Side-chain changes in a minibinder against a sensory box protein

The site on this sensory box protein from Betaproteobacteria posed a problem of mixed chemistry. It was a long, mostly helical surface on which aliphatic and aromatic side chains lay among acidic and basic ones. A binder had to cover the nonpolar parts while leaving the charged groups access to water or to a partner.

The target sequence, possibly a single domain of the protein, was: MVVRDISQRKKTELEIQSYLLRLENVMQDTLQVLAKAVDMKDPYTAGHQNRVGLLAKEIALTMGMSANEAENLRLIGLIHDIGKIGIPAELLTKPTRITALEYELIKTHVQIGYDILKNVNFMIPVADAVLQHHERLDGSGYPNHLKGSQILLEARIIAVADVVEAMSSHRPYREALGLEAALADIESGKGTKYDPVVADACLKLFRENGYRIPNV

The starting design, a 63-residue minibinder, was: MLSESELRELKKLLKEILKDGGNFLAKLLKQAMEVLKEIPDSDFNDDIRELIEEQIIKIKKNQ

This is the structural model for those sequences.
Amino acid sequence: MVVRDISQRKKTELEIQSYLLRLENVMQDTLQVLAKAVDMKDPYTAGHQNRVGLLAKEIALTMGMSANEAENLRLIGLIHDIGKIGIPAELLTKPTRITALEYELIKTHVQIGYDILKNVNFMIPVADAVLQHHERLDGSGYPNHLKGSQILLEARIIAVADVVEAMSSHRPYREALGLEAALADIESGKGTKYDPVVADACLKLFRENGYRIPNV
Amino acid sequence: MLSESELRELKKLLKEILKDGGNFLAKLLKQAMEVLKEIPDSDFNDDIRELIEEQIIKIKKNQ
């Protein structure tokens, strides 16, 4: 009797672990599919979404956020540019300088991303963080010109991770100069464009902890 | 520590959450598809549509 009860309890516990794993895998796979869809629109951004997610997670950990909070930042970073699926690929890959009007069209990717994400009940503010990830602390960002604490902390973290990854990856012949230029931009914009705690954590991560952006 | 009856109730709840979570993720993918329909067709867009549709099918199979 007691041995039989222990066996049934163990079987139920294993089934519970299986359901938790299946839920995690379905969510991870779906977010990866969305990230891949964005990356397919711009051949120069392959792996960008994943690298932003990983960097945002490491920045969050360096700031002392919990493992769960940092994992949330990885997920937001993974899908932050989902709205680009609604931007014509020709505009995203244009080899010449974009016009002011074309730039206004590209900026709409944050609203498009918000609209895709707003109707799914995430436990964290994913849609708002995606909408705000191009806001800057001094109000110079878009789409709403939010200032300071009006910008979600998640969005402030994604903003720094996105800038660093984009500047580092879009200069393949000068990769070391690309990262150095990115860190200089973060440092010069600390307290004006970028949250000073986030900027300091980013600078510490690269300069003191030896972080390297992975080739994913 | 949960009892065996509490574990069975948790298992039942997780099965419902997996189904509901799958439905939310499928809804997310369909909303992305609606946005994609608003721009001109290309081989590029066809590849993206196929990728999204395959994941929707995978979600339904996981339920």

All structures and binding outcomes described here came from computation, and none from measurement. In the starting model, the binder's first helix ran from target Arg9 past Tyr19 and Met27 to Ile85 and Ile116, while its second helix lay along the target between Val26 and Lys41. A script chose the changes, all of them in the binder, and each round was compared with the working design, the best obtained up to that point.

Round 1 tested N62W, which made no clear difference to predicted binding. Near the end of the second helix, the binder's asparagine had formed a backbone hydrogen bond with target Arg22 and rested against Val26. Tryptophan did the same, its large ring finding no new partner. Contacts elsewhere shifted in both directions, and the starting design was retained.

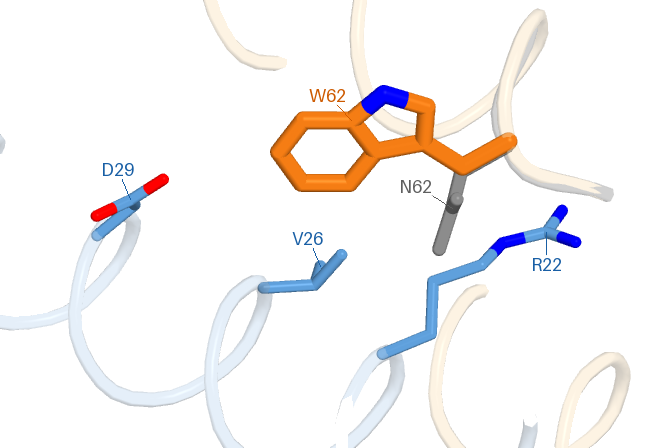
N62W beside target Arg22, Val26 and Asp29, with the old side chain in gray, the new one in orange and target residues in blue. Only one of the repeated predictions is pictured each time, with dashes for its possible hydrogen bonds; some don't hold up in repeat predictions, and the text doesn't count them.

In round 2, I52F produced a large predicted gain. Isoleucine at this position in the second helix had only grazed target Val33, whereas phenylalanine lay against Val33, Leu34, Ala37 and Ile85. The longer, flat side chain probably filled a nonpolar hollow that isoleucine could not reach, burying hydrophobic surface on both partners. This variant became the working design.

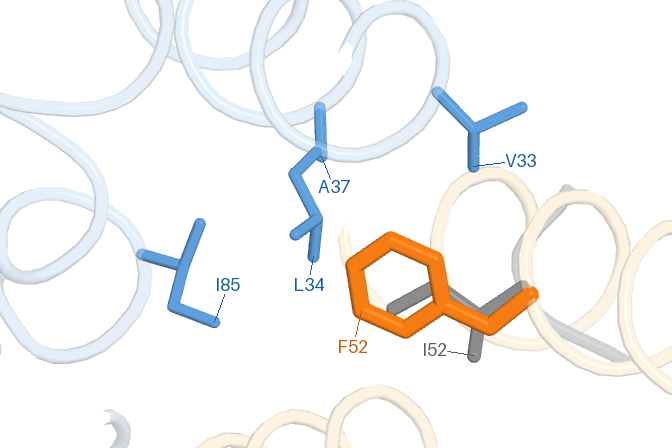
I52F with target Val33, Leu34, Ala37 and Ile85.

L25Q, in round 3, led to a predicted loss and was discarded. Binder Leu25, in the first helix, had sat against target Val26, Met27 and Thr30. Glutamine kept these neighbours and added a hydrogen bond to Thr30. That bond may have been too little to repay the cost of taking a polar amide out of water and into a largely hydrophobic patch.

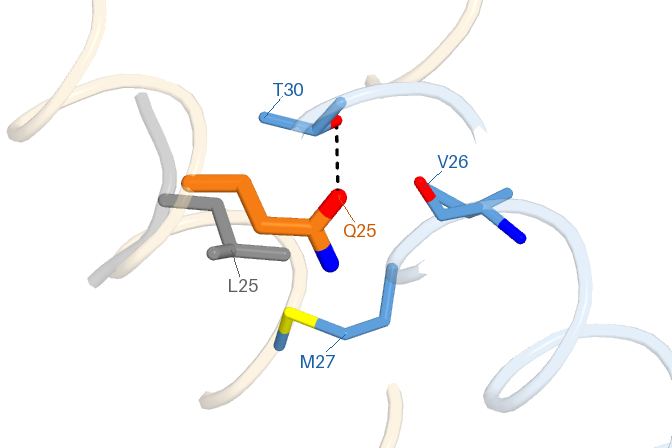
L25Q with target Val26, Met27 and Thr30.

Round 4 introduced L10I and left predicted binding essentially level. Both isomers touched target Ile16 from the early part of the first helix, suggesting that this contact tolerated either branching pattern. Binder Leu36 also came against target Ile85, to no evident benefit, and the working design stayed as it was.

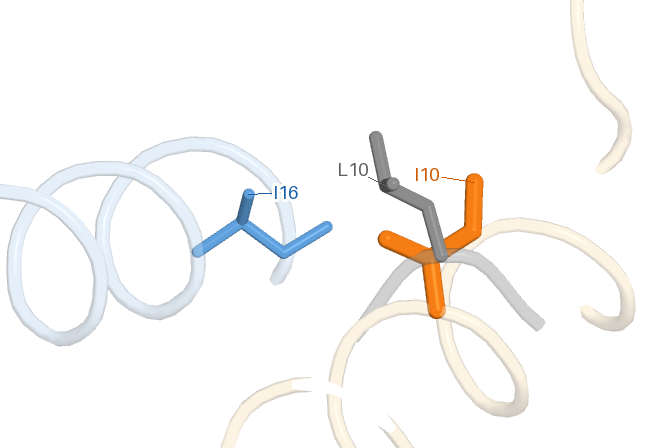
L10I next to target Ile16.

A predicted loss followed I48L in round 5. From the second helix, isoleucine had contacted target Ala37, Met40 and Lys41, and leucine kept these and also reached Ile85. Binder Leu51 gained target Ala37, but binder Phe44 lost Met40. Moving the branch point may have disturbed the neighbouring packing, although the contacts gave no firm explanation. Isoleucine was kept.

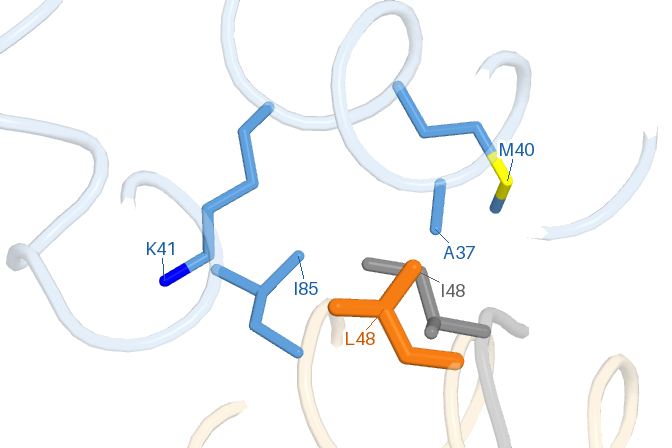
I48L among target Ala37, Met40, Lys41 and Ile85.

Round 6 combined Q55R+N62E, with neither a clear predicted gain nor a loss. At position 55 in the second helix, arginine preserved the glutamine's contacts with target Asp29, Thr30 and Val33, including the hydrogen bond to Thr30, and added one to the Val26 backbone. Glu62 kept the backbone bond with target Arg22 and touched Val26, but brought its negative charge close to Asp29. The two effects may have cancelled, or both may have been small. The pair was not adopted.

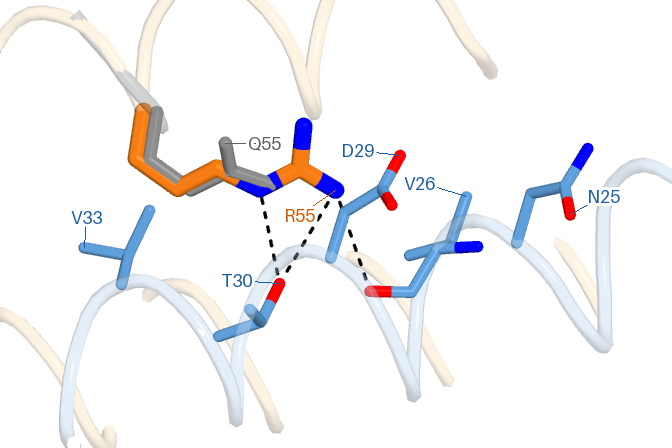
Q55R with target Asn25, Val26, Asp29, Thr30 and Val33.

With L25I, round 7 returned a large predicted loss. Isoleucine touched the same target residues as leucine, Val26, Met27 and Thr30, so the contacts did not account for the result. A plausible cause was shape: isoleucine branches next to the backbone, which restricts its orientations in a helix and could have spoiled a close fit. Leu25 remained.

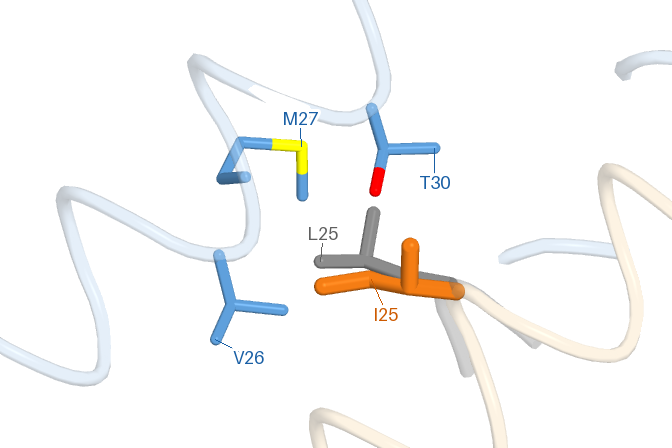
L25I against target Val26, Met27 and Thr30.

Round 8 tried L36E, and the outcome was a predicted loss. Late in the first helix, leucine had only brushed target Ile85. Glutamate made fuller contact, but in doing so set a charged side chain against a hydrocarbon one, where it was probably less well hydrated. Among other shifts, binder Val35 lost its contact with target Ile112. The change was dropped.

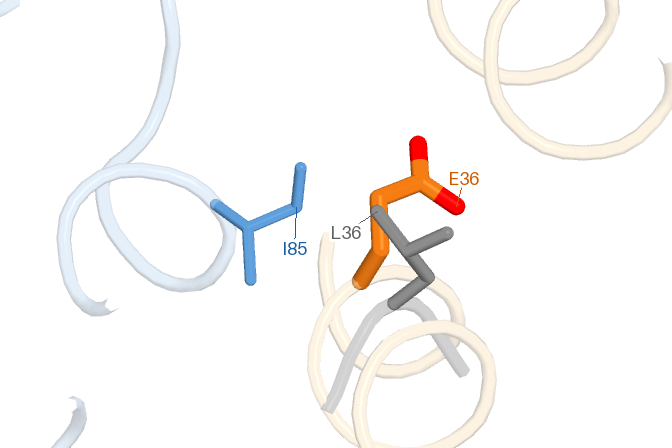
L36E beside target Ile85.

L2Q+P40Y gave a large predicted loss in round 9. Binder Leu2, in the N-terminal loop, had made a backbone hydrogen bond with target Arg9, and glutamine there scarcely met that residue. Position 40, in the loop between the helices, had no lasting target contact as either proline or tyrosine. The lost bond or the removal of a loop-stiffening proline could have been responsible, but the round did not separate them. Neither change was kept.

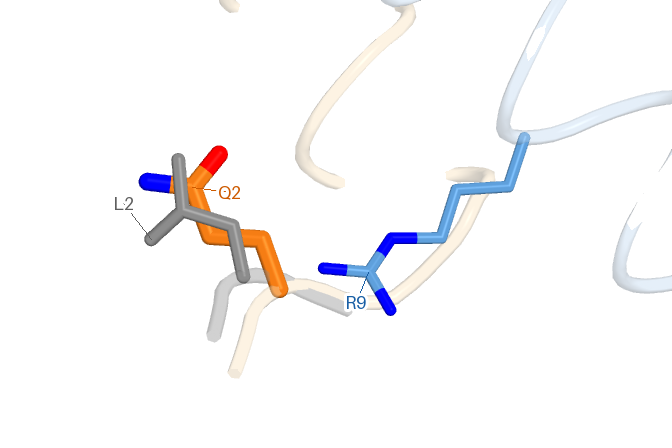
L2Q near target Arg9.

In round 10, L18D resulted in a predicted loss. Leucine in the first helix had spanned target Tyr19, Arg22 and Leu23, while the shorter aspartate reached only Tyr19 and formed no salt bridge with Arg22. Binder Asn62 also lost its backbone bond with that arginine, and binder Ile59 left target Val26. Nonpolar coverage seemed to serve this spot better than a short acid, and leucine stayed.

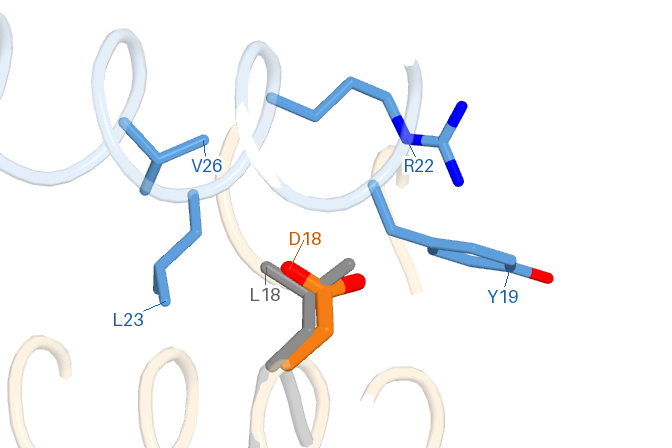
L18D with target Tyr19, Arg22, Leu23 and Val26.

Round 11 examined L25K, for a large predicted loss. The variant could not be placed on the target with confidence, so there were no reliable new contacts to compare with those of leucine. In the earlier arrangement, lysine would have carried a positive charge into the patch formed by target Val26, Met27 and Thr30, where no acidic group could balance it. The variant was set aside.

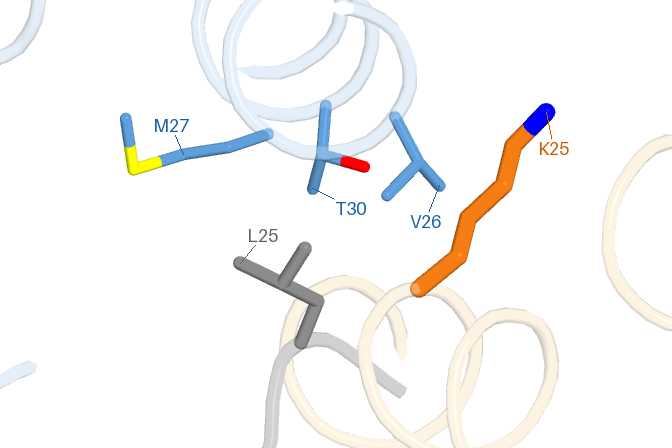
L25K, laid onto the earlier design's pose, with target Val26, Met27 and Thr30.

K11M+L18Y, both in the first helix, brought a predicted loss in round 12. Methionine kept the lysine's contacts with target Glu15, Ile16 and Tyr19 but could not form its salt bridge with Glu15. Tyrosine at position 18 met the same target residues as leucine, Tyr19, Arg22 and Leu23. The missing ion pair was an obvious candidate, though a poor fit of the bulkier ring could not be excluded. The working design was unchanged.

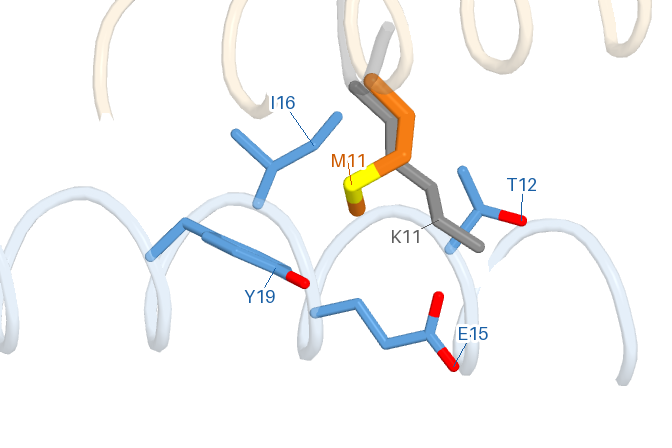
K11M with target Thr12, Glu15, Ile16 and Tyr19.

Round 13 made the change F44V and yielded a predicted gain. At the start of the second helix, phenylalanine had touched target Met40 and Ala89, whereas valine touched Met40 alone. Meanwhile, binder Asn45 formed a hydrogen bond with target Lys41, and binder Leu36 settled against Ile85. The smaller side chain may have let its neighbours seat more closely. F44V joined I52F in the working design.

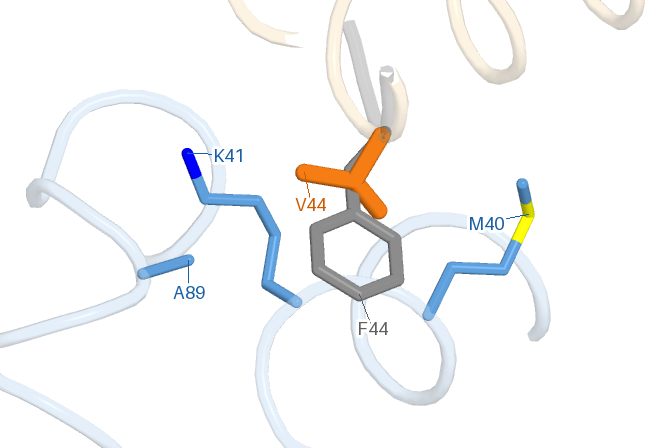
F44V with target Met40, Lys41 and Ala89.

Q55R was tested alone in round 14, and predicted binding hardly moved. Arginine retained the glutamine's hydrogen bond to target Thr30 and its contacts with Thr30 and Val33. It also reached Asp29, though without a salt bridge, while binder Phe52 lost contact with target Ile85. As in round 6, either long polar side chain appeared adequate, and Gln55 was kept.

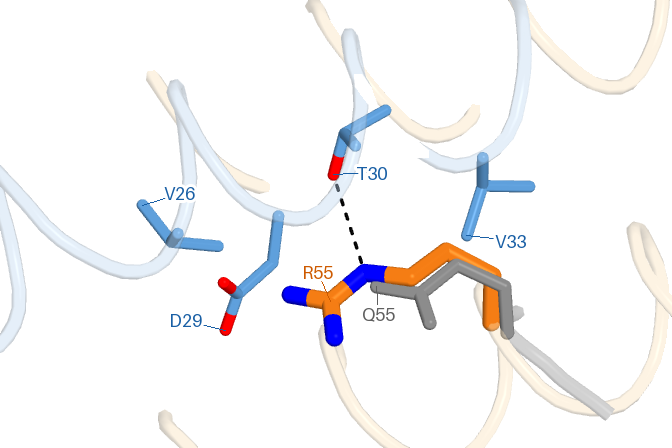
Q55R with target Val26, Asp29, Thr30 and Val33.

From G21M+I39Q, in round 15, came a predicted gain. Glycine in the first helix had made no persistent contact, and methionine there covered target Leu23 and Met27. In the connecting loop, glutamine kept the isoleucine's contact with target Gly86 and added a hydrogen bond to its backbone. Elsewhere, binder Ile17 reached target Leu23 and binder Leu14 reached Tyr19, while binder Gln31 lost a bond to the Ile116 backbone. Added nonpolar burial, a steadier helix without glycine and the new loop bond could each have helped, so neither change could be credited alone. Both were carried into the working design.

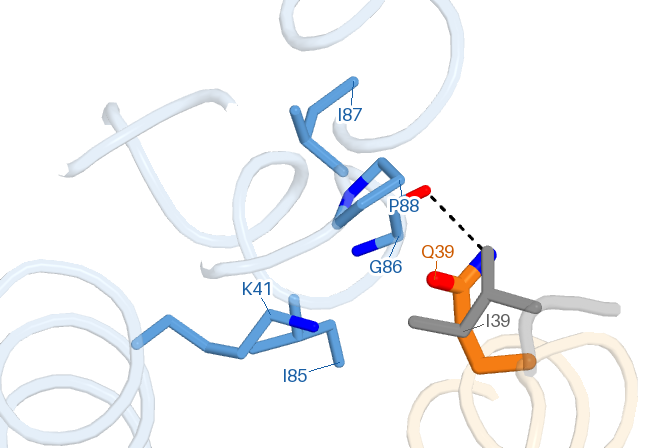
I39Q with target Lys41, Ile85, Gly86, Ile87 and Pro88.

Round 16 paired E4D+L25M, with no appreciable predicted effect. Near the binder's N terminus, Asp4 formed a salt bridge with target Arg9 in place of the glutamate's packing and hydrogen bond to the Arg9 backbone. Met25 kept target Met27 and Thr30 but gave up Val26, which binder Met21 picked up. Binder Leu28 gained target Ile116 and Leu117, while binder Phe24 and Lys27 lost contacts with the target loop from Val120 to Phe122. Unlike glutamine, isoleucine and lysine, flexible and nonpolar methionine seemed tolerable at position 25, although E4D might have masked a cost. The pair was not taken up.

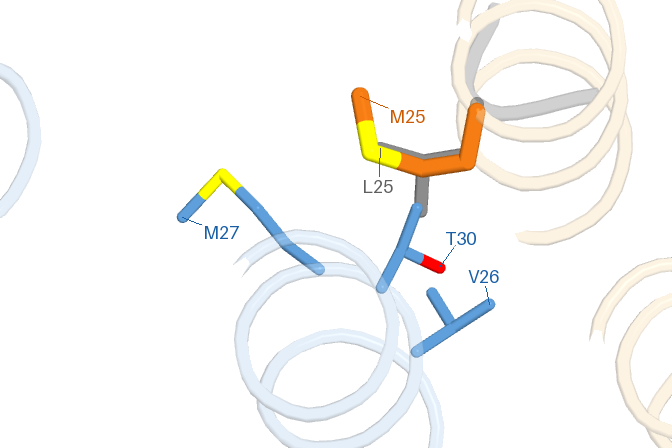
L25M with target Val26, Met27 and Thr30.

For K11R+N62E in round 17, predicted binding was about unchanged. Arg11 preserved the lysine's salt bridge with target Glu15 and its contact with Tyr19, and extended to Thr12 and Ile16. Glu62 kept the backbone bond with target Arg22 and added a salt bridge to it. Ion pairs near the edge of an interface compete with water, which may explain why the new one brought no evident advantage. The working design was retained.

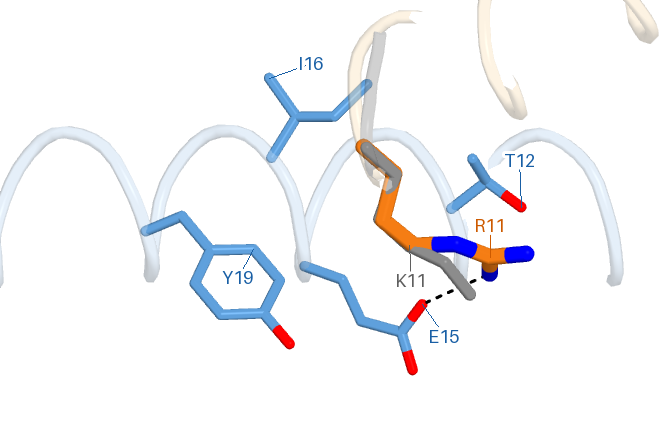
K11R with target Thr12, Glu15, Ile16 and Tyr19.

The best design overall was that of round 15, carrying G21M+I39Q+F44V+I52F. It showed a large predicted gain over the start, and its interface was modelled with confidence.

Its sequence was: MLSESELRELKKLLKEILKDMGNFLAKLLKQAMEVLKEQPDSDVNDDIRELFEEQIIKIKKNQ

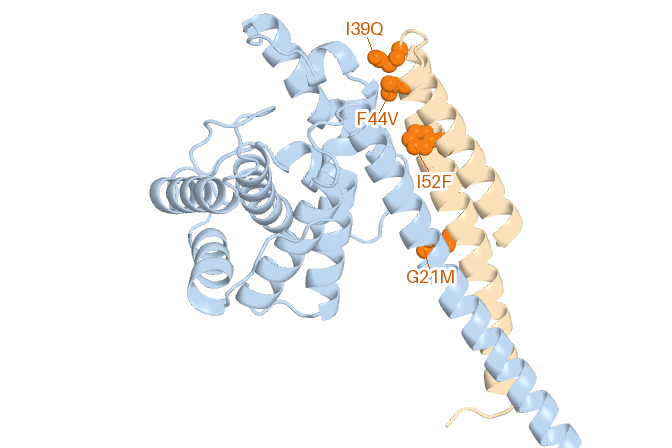
The whole final complex, with the target in pale blue, the binder in pale orange and the side chains that differ from the start as orange spheres.

Taken together, the predictions favored a closely fitted hydrophobic centre. Its clearest elements were an aromatic ring at binder position 52, against target Val33, Leu34, Ala37 and Ile85, and leucine at position 25, against Val26, Met27 and Thr30, with methionine a possible substitute. Around these, they favored leucine at binder positions 18 and 36, isoleucine at 48 and the smaller valine at 44. Methionine at 21, over target Leu23 and Met27, was favored together with glutamine at 39, bonded to the Gly86 backbone. The polar contacts were compatible with lysine or arginine at binder position 11 facing target Glu15, and glutamine or arginine at 55 facing Thr30, while position 62 accepted varied side chains. The predictions argued against polar, charged or beta-branched residues at binder position 25, acids at 18 or 36, leucine at 48, and the combinations L2Q+P40Y and K11M+L18Y. An added hydrogen bond or salt bridge did not by itself assure a predicted gain.